# Substitutions in a minibinder against DsrE

The target was the bacterial sulfur reduction protein DsrE.

Target sequence: MSKKVVIHIFHGDESSLATGSHVSERIRQVKEQHGVALEVYVFGSAEKALADPANAYYRDTLVSLAKSGVPIHVCRDIAEKMGKAEEFTNLGFTLEYARDAFVRYALEGATVISF

Starting binder sequence: QEPSKIITLHLLAKSKEQPMRFAEFAVLQIIKSGKNNIQIHIPYIGEDSPLYEKKAKTSSSSPLVESSGGIINAYFPPDEKKFEKNIKKFFKKH

Co-folded model of the target and the binder:
């Protein structure tokens, strides 16, 4: 029985994007050692900022995480309102409504850490 | 039985590079603590953040903890030698 850790990236400033994405990769590197499962949820202004080309470095970190098998979920409503749903899906992200994600995290007993 | 608290950790930073190790260590401590729903903010102590300059000065030797209405804001000084001890001590108390 492994604990689930959810890195929730919510704020759209560069510091939040940088530290949230960096920490997610560092946890991926040690998750088996610590007996944790990792998921990332991108929401709020962070999701909007993720579509900005100026933040491509941080987005690419999340794309690499998705390719490695870490679930990277983004808010479906925000993605659709921005017209980015197909782009995010093509990057390997899963679109999920925030209500569904956070209810699921609560039912899983996950540790949610927000940036 | 006390209600869950909303905790925000403010990792005060003097440079863009400084907070990465702080954030990584803080996340590992949160996981070990079993606490949930914790926010991490990394405010930049610069000319554009006069409020955080005051918080940094007040928290220079130990974390400043402000608690009200089930909300805890803890401000950690940008001291690499003390950070790990300070975050561990915070979670023993809170």
């Amino acid at each position: 029985m492994s604990k689930k850790v959810v890195i929730h990236i919510f704020h759209g400033d560069e510091s939040s994007l940088a530290t949230g994405s960096h920490v997610s990769e560092r946890i991926r590197q040690v998750k088996e050692q610590h007996g944790v499962a990792l998921e990332v949820y991108v929401f709020g202004s962070a999701e909007k900022a993720l579509a900005d080309p100026a933040n491509a470095y941080y987005r690419d970190t999340l794309v690499s995480l998705a390719k490695s098998g870490v679930p990277i979920h983004v808010c479906r409503d925000i993605a659709e309102k921005m017209g980015k749903a197909e782009e995010f899906t093509n990057l390997g992200f899963t679109l999920e409504y925030a209500r569904d994600a956070f209810v699921r995290y609560a039912l899983e007993g996950a540790t949610v850490i927000s940036f | 039985q006390e209600p869950s608290k909303i905790i925000t950790l403010h990792l005060l930073a003097k440079s863009k590079e400084q907070p990465m190790r702080f954030a990584e260590f803080a996340v590992l401590q949160i996981i070990k603590s079993g606490k949930n729903n914790i926010q991490i903010h990394i405010p930049y102590i610069g000319e554009d953040s006069p409020l955080y300059e005051k918080k940094a000065k007040t928290s220079s030797s130990s974390p400043l903890v402000e608690s009200s209405g089930g909300i805890i804001n803890a401000y950690f000084p940008p001291d690499e030698k003390k950070f790990e001890k300070n975050i561990k001590k915070f979670f023993k108390k809170h």

All structures and binding outcomes described here were computed, and none was measured.

## The first helix and its surroundings

Round 1 changed binder valine 27 to glutamate, and the modelled interaction got much weaker. Val27, in the binder's first helix, had rested against the target's Val23, Ile27, Ile113 and Phe115. The variant had no reliable placement, probably because a carboxylate is costly to bury among hydrophobic side chains. The starting design remained the baseline.

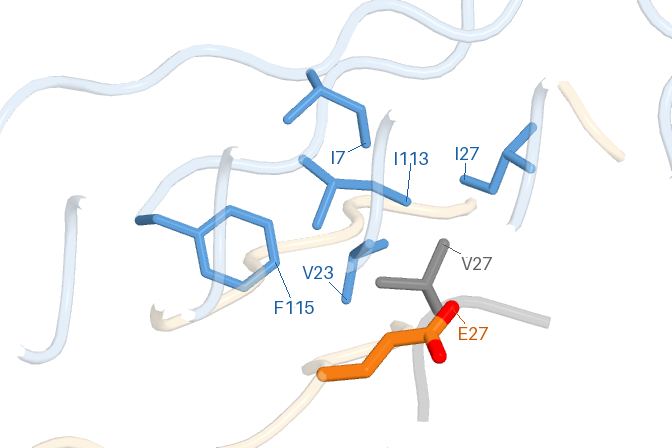
Valine 27 to glutamate, overlaid on the earlier pose near target Val23, Ile27, Ile113 and Phe115, with the old side chain gray, the new one orange and target residues blue. Here and below, any dashes link polar atoms that lie close in one sampled model; some don't hold up in repeat predictions, and the text doesn't count them.

In round 2, glutamate 24 to arginine was predicted to be harmful. Binder Glu24, on the same helix, had lain against target Arg26 and formed a salt bridge with it. Arginine put a positive charge beside that residue, so attraction presumably became repulsion. Binder Ile42 also lost contact with target Thr19, and the substitution was dropped.

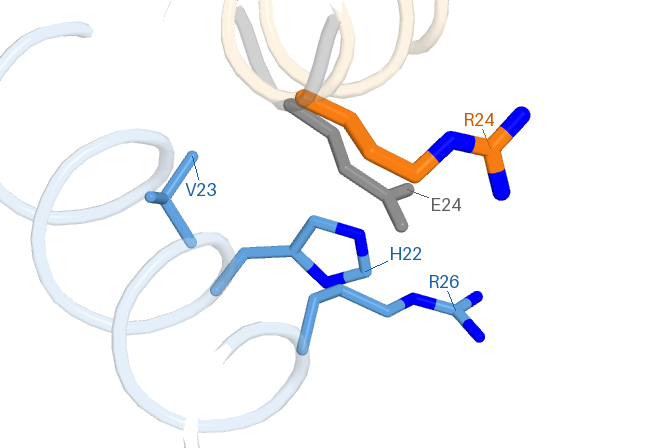
Glutamate 24 to arginine, with target His22, Val23 and Arg26.

Round 3 combined lysine 16 to glutamate with isoleucine 38 to arginine, giving a far weaker modelled interaction. Binder Lys16 had only grazed target Glu14, while Ile38, in the binder's second strand, had made backbone hydrogen bonds with target Val112 and Ser114. The variant could not be positioned with confidence and was discarded. An acid near target Glu14 may have been unfavorable, but the two effects could not be separated.

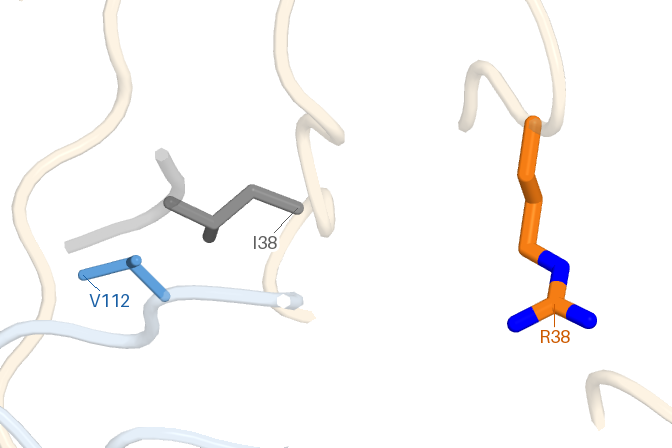
Isoleucine 38 to arginine, superimposed on the earlier pose beside target Val112.

Asparagine 86 to phenylalanine, in round 4, weakened the modelled interaction and was not kept. Neither side chain at this position in the binder's third helix touched the target consistently. Binder Met20 and Ile42 both lost contact with target Thr19, but the contacts did not explain how the substitution led to that.

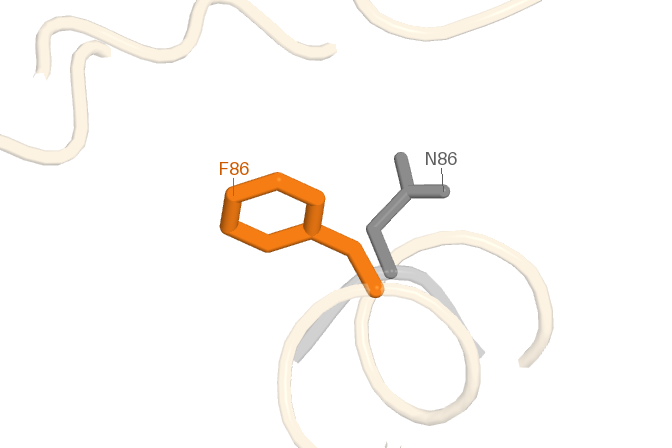
Asparagine 86 to phenylalanine, with no target residue near enough to draw.

Round 5 tried glutamate 24 to aspartate, which was predicted to be very harmful. Aspartate kept the negative charge that had paired with target Arg26, yet no dependable pose emerged. Being one methylene shorter, it may have been unable to reach or lie along the arginine, and it also favors helices less. Charge alone appeared insufficient, and Glu24 stayed.

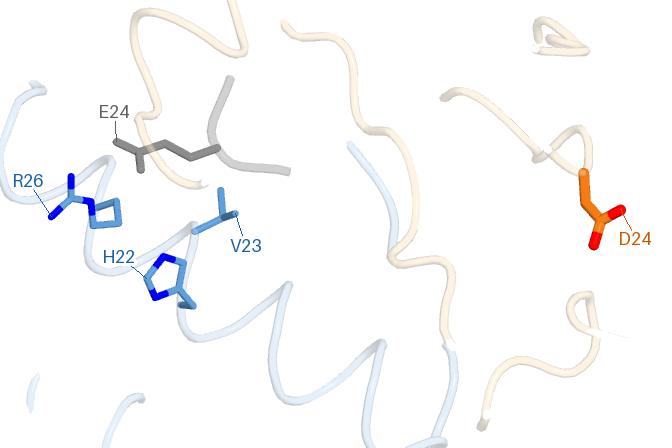
Glutamate 24 to aspartate, overlaid on the earlier pose with target His22, Val23 and Arg26.

In round 6, glutamate 24 to tyrosine and asparagine 37 to glutamine together left the modelled interaction much weaker. Tyrosine removed the charge that had complemented target Arg26. Binder Asn37, in the loop after the first helix, had bonded to target Val112 through its backbone, which glutamine could in principle also do. This made position 24 the likelier cause, although the pose was too uncertain to check. Neither substitution was retained.

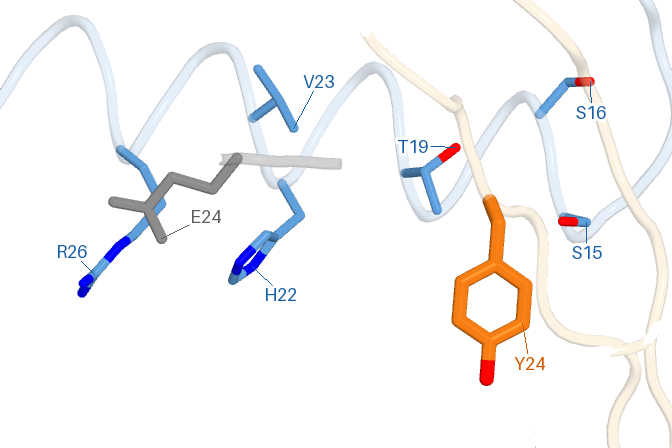
Glutamate 24 to tyrosine, set on the earlier pose near target Thr19, His22, Val23 and Arg26.

## The strand pairing and the hydrophobic patch

Round 7 changed isoleucine 40 to serine, with a strongly harmful predicted effect. Ile40, in the binder's second strand, had covered target Ile113 and Phe115 while its backbone bonded to target Ser114. The variant found no trustworthy pose and was set aside. Small, polar serine probably gave up both the hydrophobic cover and isoleucine's preference for a strand.

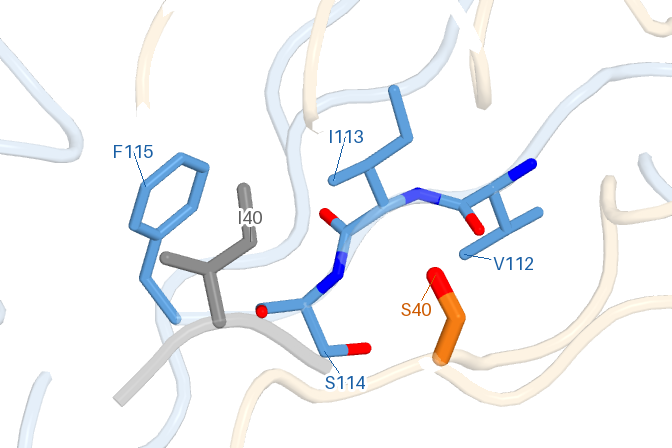
Isoleucine 40 to serine, overlaid on the earlier pose along target Val112, Ile113, Ser114 and Phe115.

The modelled interaction also became far weaker in round 8, with isoleucine 38 to tyrosine. Binder Ile38 had paired with target Val112 and Ser114 through backbone atoms alone, so no lost side-chain contact explained why the variant's placement became uncertain. A bulky ring may have disturbed the strand in this arrangement. The baseline was unchanged.

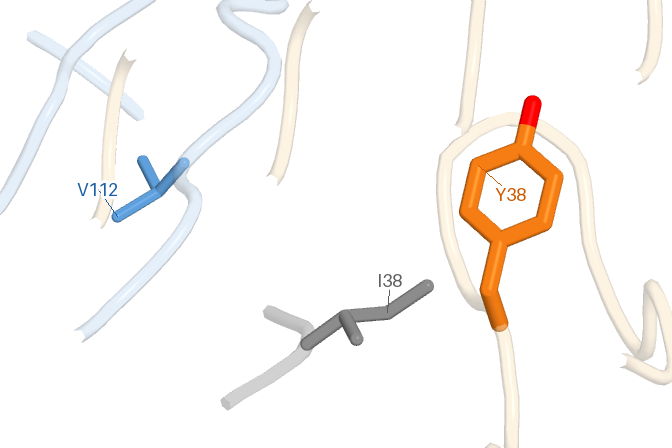
Isoleucine 38 to tyrosine, superimposed on the earlier pose next to target Val112.

Round 9 paired isoleucine 31 to valine with isoleucine 38 to threonine, and the combination was predicted to be very harmful. Binder Ile31, late in the first helix, had touched target Val5, and Ile38 had supported the strand pairing. Both replacements kept a branched shape but offered less hydrophobic surface. With no reliable pose, the loss could not be assigned to either, and both were dropped.

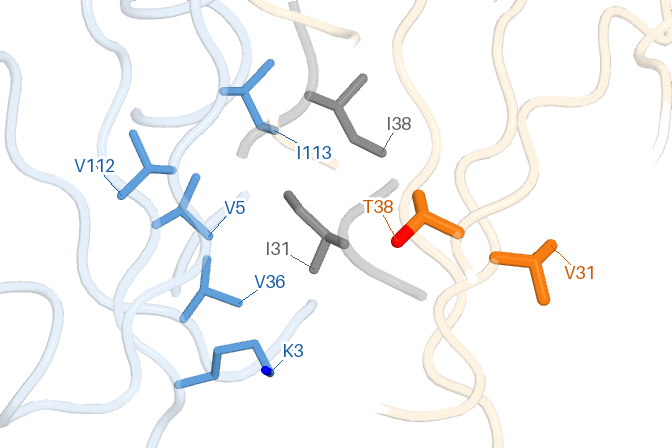
Isoleucine 31 to valine and isoleucine 38 to threonine, overlaid on the earlier pose near target Val5, Val36, Val112 and Ile113.

Isoleucine 31 to phenylalanine, tested alone in round 10, greatly weakened the modelled interaction. Where binder Ile31 had fitted against target Val5, the rigid ring gave no convincing complex. Phenylalanine is also hydrophobic, so size or shape was the more plausible problem. Ile31 was retained.

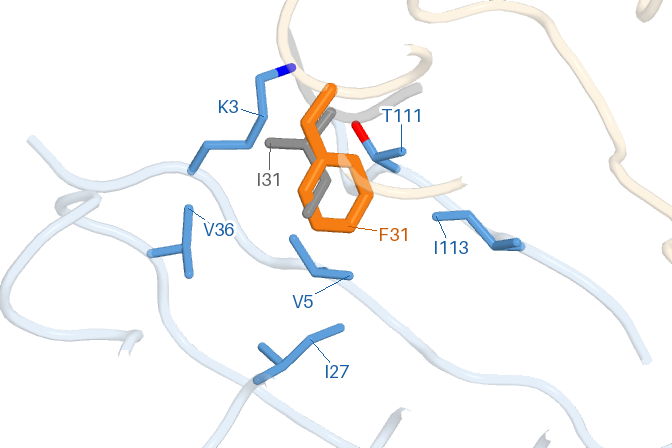
Isoleucine 31 to phenylalanine, set on the earlier pose among target Val5, Ile27, Val36 and Ile113.

Round 11 introduced valine 27 to phenylalanine and glutamine 39 to histidine, a pair predicted to be highly harmful. Binder Val27 had sat in the target's hydrophobic patch, and Gln39 had leaned on target Ser114 from the binder's strand. The variant lacked a settled pose and was discarded. Crowding at position 27 was a reasonable suspicion, but the histidine could also have contributed.

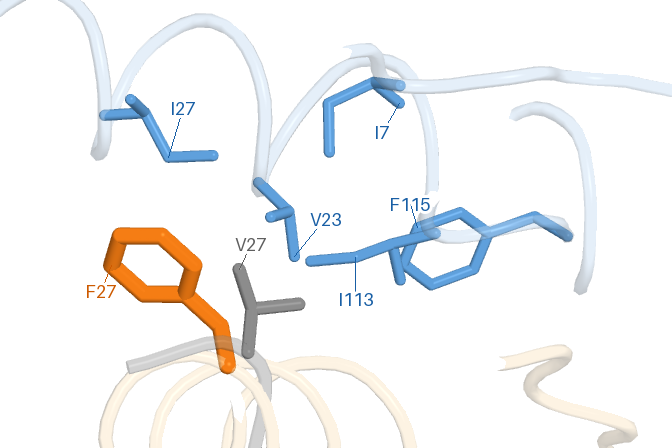
Valine 27 to phenylalanine, with target Val23, Ile27, Ile113 and Phe115.

## The two ends of the first helix

Round 12 changed proline 19 to tyrosine, and the modelled interaction got much stronger. Binder Pro19, early in the first helix, had hardly reached target Thr19, whereas tyrosine packed against it. The ring probably supplied useful surface, and removing proline may also have relaxed the helix.

The binder shifted as well. Its Lys16 now met target Ser15, its Glu24 gained a hydrogen bond to target His22, and its Ile31 moved from target Val5 to Ile27. Binder Asn36 lost its hydrogen bonds to the backbone of target Ala110 and Val112, and the binder's strand paired in a new register. The gain may therefore have come from the whole rearrangement. This variant became the baseline.

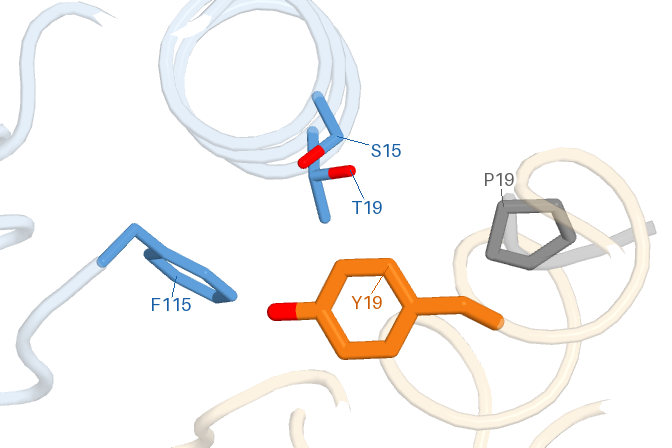
Proline 19 to tyrosine, with target Ser15, Thr19 and Phe115.

In round 13, isoleucine 31 to glutamate was predicted to be very harmful. In the shifted pose, binder Ile31 had rested on target Ile27 and His34. Glutamate left the binder without a credible placement, presumably because a charged group could not replace that nonpolar packing. The baseline kept Ile31.

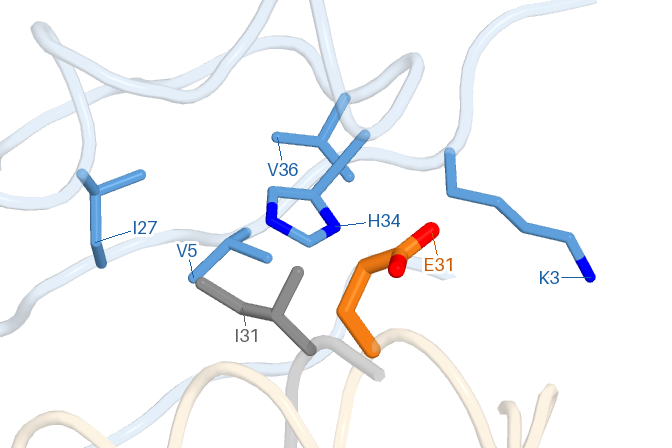
Isoleucine 31 to glutamate, near target Val5, Ile27, His34 and Val36.

## The loop and the start of the strand

Round 14 combined isoleucine 38 to arginine with lysine 54 to glutamate, and the modelled interaction got stronger. Binder Arg38 preserved the backbone hydrogen bonds that Ile38 now made with target Ala110 and Val112, but gave up its packing on target Thr111. Binder Gly34 lost a backbone hydrogen bond to target Lys3. Position 54, in the binder's second helix, had no lasting target contact before or after.

These contacts did not explain the gain, and neither substitution could be credited alone. Both entered the baseline. Arg38 had been part of the harmful pair in round 3, but with a different partner and before the pose shifted.

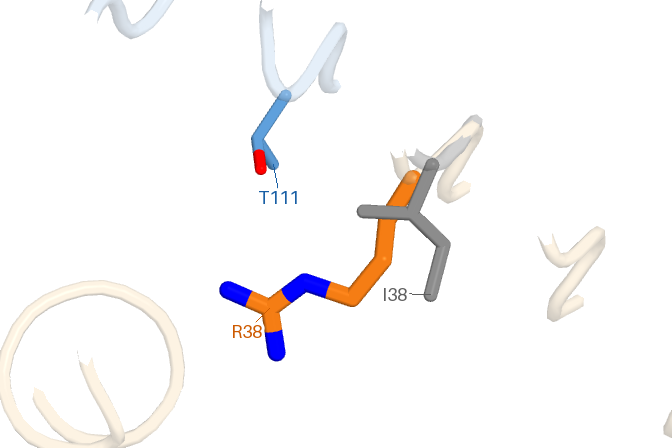
Isoleucine 38 to arginine, beside target Thr111.

Lysine 35 to histidine, in round 15, was predicted to be harmless but brought no clear benefit. Either residue in this binder loop bonded to target Thr111 through its backbone, which probably explained the tolerance. Binder Asn37 picked up contact with target Gly109, and binder His41 with target Phe10. The baseline retained Lys35.

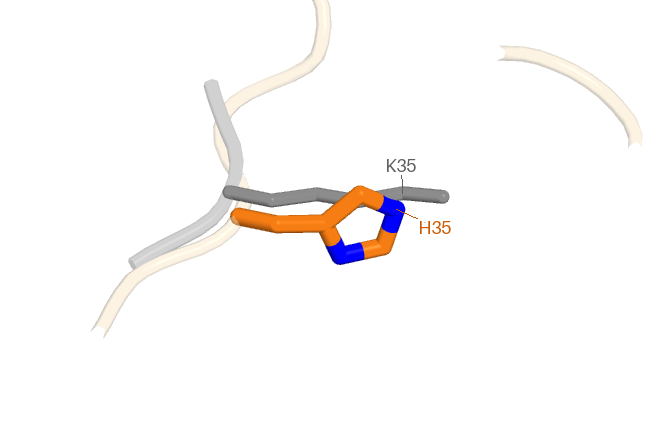
Lysine 35 to histidine, with no target residue close enough to be shown.

Round 16 changed arginine 38 to leucine and left the modelled interaction about the same. Leucine kept the backbone pairing with target Val112, lost that with Ala110, and both packed against and hydrogen-bonded to Thr111. Elsewhere, binder Asn37 gained contacts with target Gly109 and Thr111, and binder Ile31 with target Val5. Binder Lys35 and His41 let go of target Thr111 and Ser114, respectively. The exchange suggested that a positive charge at 38 was not essential, though Arg38 stayed in the baseline.

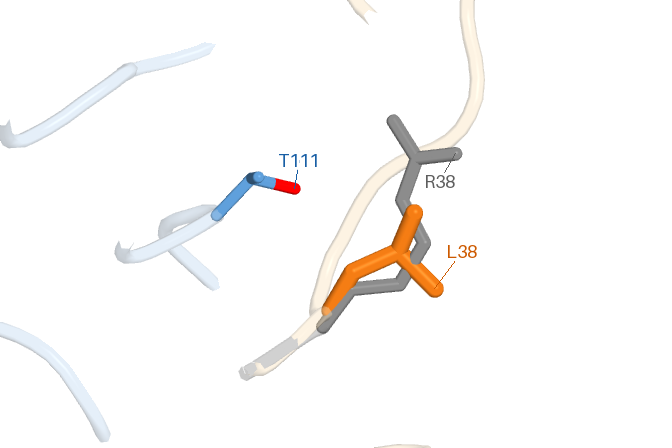
Arginine 38 to leucine, beside target Thr111.

## The center of the interface

In round 17, glutamate 24 to leucine with isoleucine 40 to tryptophan made the modelled interaction far weaker. Binder Leu24 still touched target Arg26 but lost the salt bridge and the hydrogen bond to target His22. Trp40 kept the backbone pairing with target Val112 and Ser114 and added contact with Ile113. Binder Ile31 gained target Val5, but it and Lys32 left target His34, while binder Lys16 left target Ser15. The lost polar bonds probably mattered, although the bulky tryptophan may also have displaced the helix. Both substitutions were dropped.

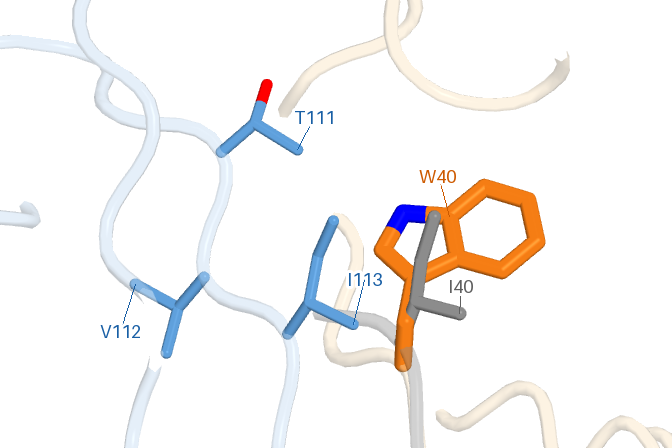
Isoleucine 40 to tryptophan, with target Thr111, Val112 and Ile113.

Round 18 tested methionine 20 to tryptophan together with valine 27 to phenylalanine, and the prediction was strongly harmful. Binder Met20 had lain across target Ala18, Thr19 and His22, and Val27 against target Val23, Ile27 and Ile113. No reliable pose remained. The larger rings may have prevented the helices from approaching closely, but their effects were not separated. The baseline stood.

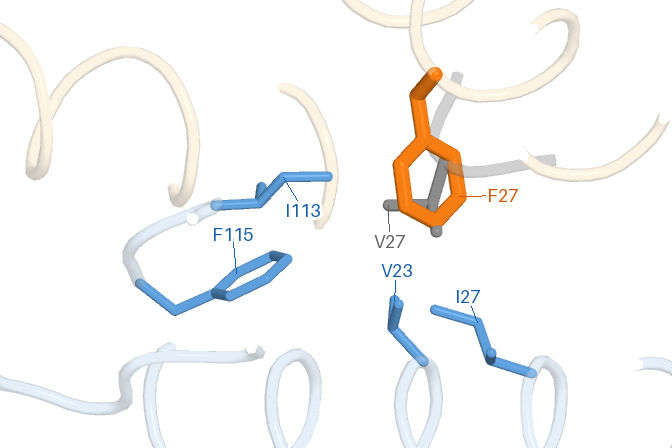
Valine 27 to phenylalanine, among target Val23, Ile27, Ile113 and Phe115.

Round 19 shortened isoleucine 40 to valine, which weakened the modelled interaction and was not kept. The backbone hydrogen bonds to target Val112 and Ser114 persisted, and binder Asn37 gained contact with target Gly109. The contacts thus offered no clear cause, though the missing methyl group may have loosened packing around the strand.

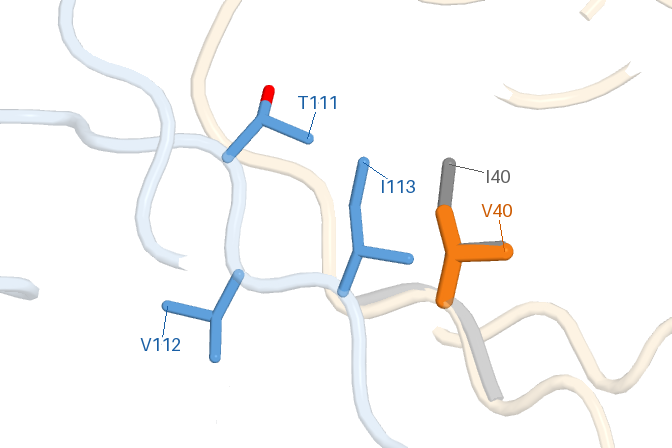
Isoleucine 40 to valine, with target Thr111, Val112 and Ile113.

## What the predictions favor at this interface

The best design was the baseline from round 14, carrying proline 19 to tyrosine, isoleucine 38 to arginine and lysine 54 to glutamate. Its modelled interaction was much stronger than that of the starting design, and its interface was predicted with confidence.

Final binder sequence: QEPSKIITLHLLAKSKEQYMRFAEFAVLQIIKSGKNNRQIHIPYIGEDSPLYEEKAKTSSSSPLVESSGGIINAYFPPDEKKFEKNIKKFFKKH

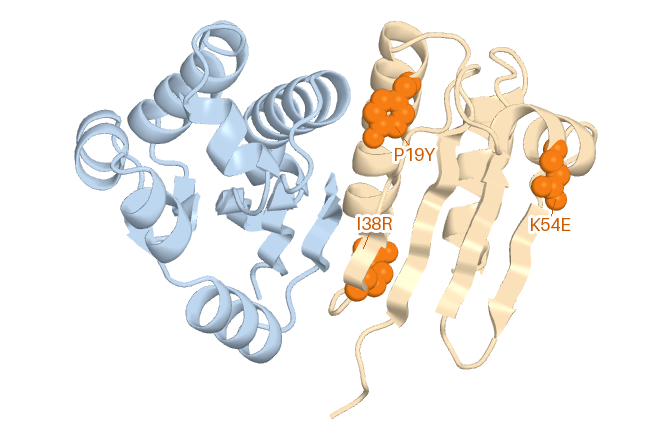
The final complex, with the target pale blue, the binder pale orange and the side chains that differ from the start as orange spheres.

The predictions favored a binder helix laid across the target's helical and hydrophobic surface, next to a loop and strand paired with the target's backbone from Gly109 to Ser114. Early in the helix, they favored Tyr19 against target Thr19, alongside the flexible Met20 and a Lys16 that ended in a salt bridge with target Glu14. At binder position 24 they favored glutamate, with the charge and reach to engage target Arg26 and His22.

The hydrophobic center was best served by modest aliphatic side chains: binder Val27 against target Val23, Ile27 and Ile113, and binder Ile31 against target Ile27 and His34. Binder Ile30 and Ile42, never varied, also covered target Ile113. In the strand, isoleucine was preferred at 40. Positions 35 and 38 bonded through their backbones and tolerated histidine and leucine in the final pose, although 38 had been sensitive in the starting one.

The predictions argued against acids at binder positions 27 and 31, a positive charge or a shorter acid at 24, smaller side chains at 40, and phenylalanine at 31. Large rings at 20, 27 and 40 also fared poorly, but were tested only in pairs of substitutions.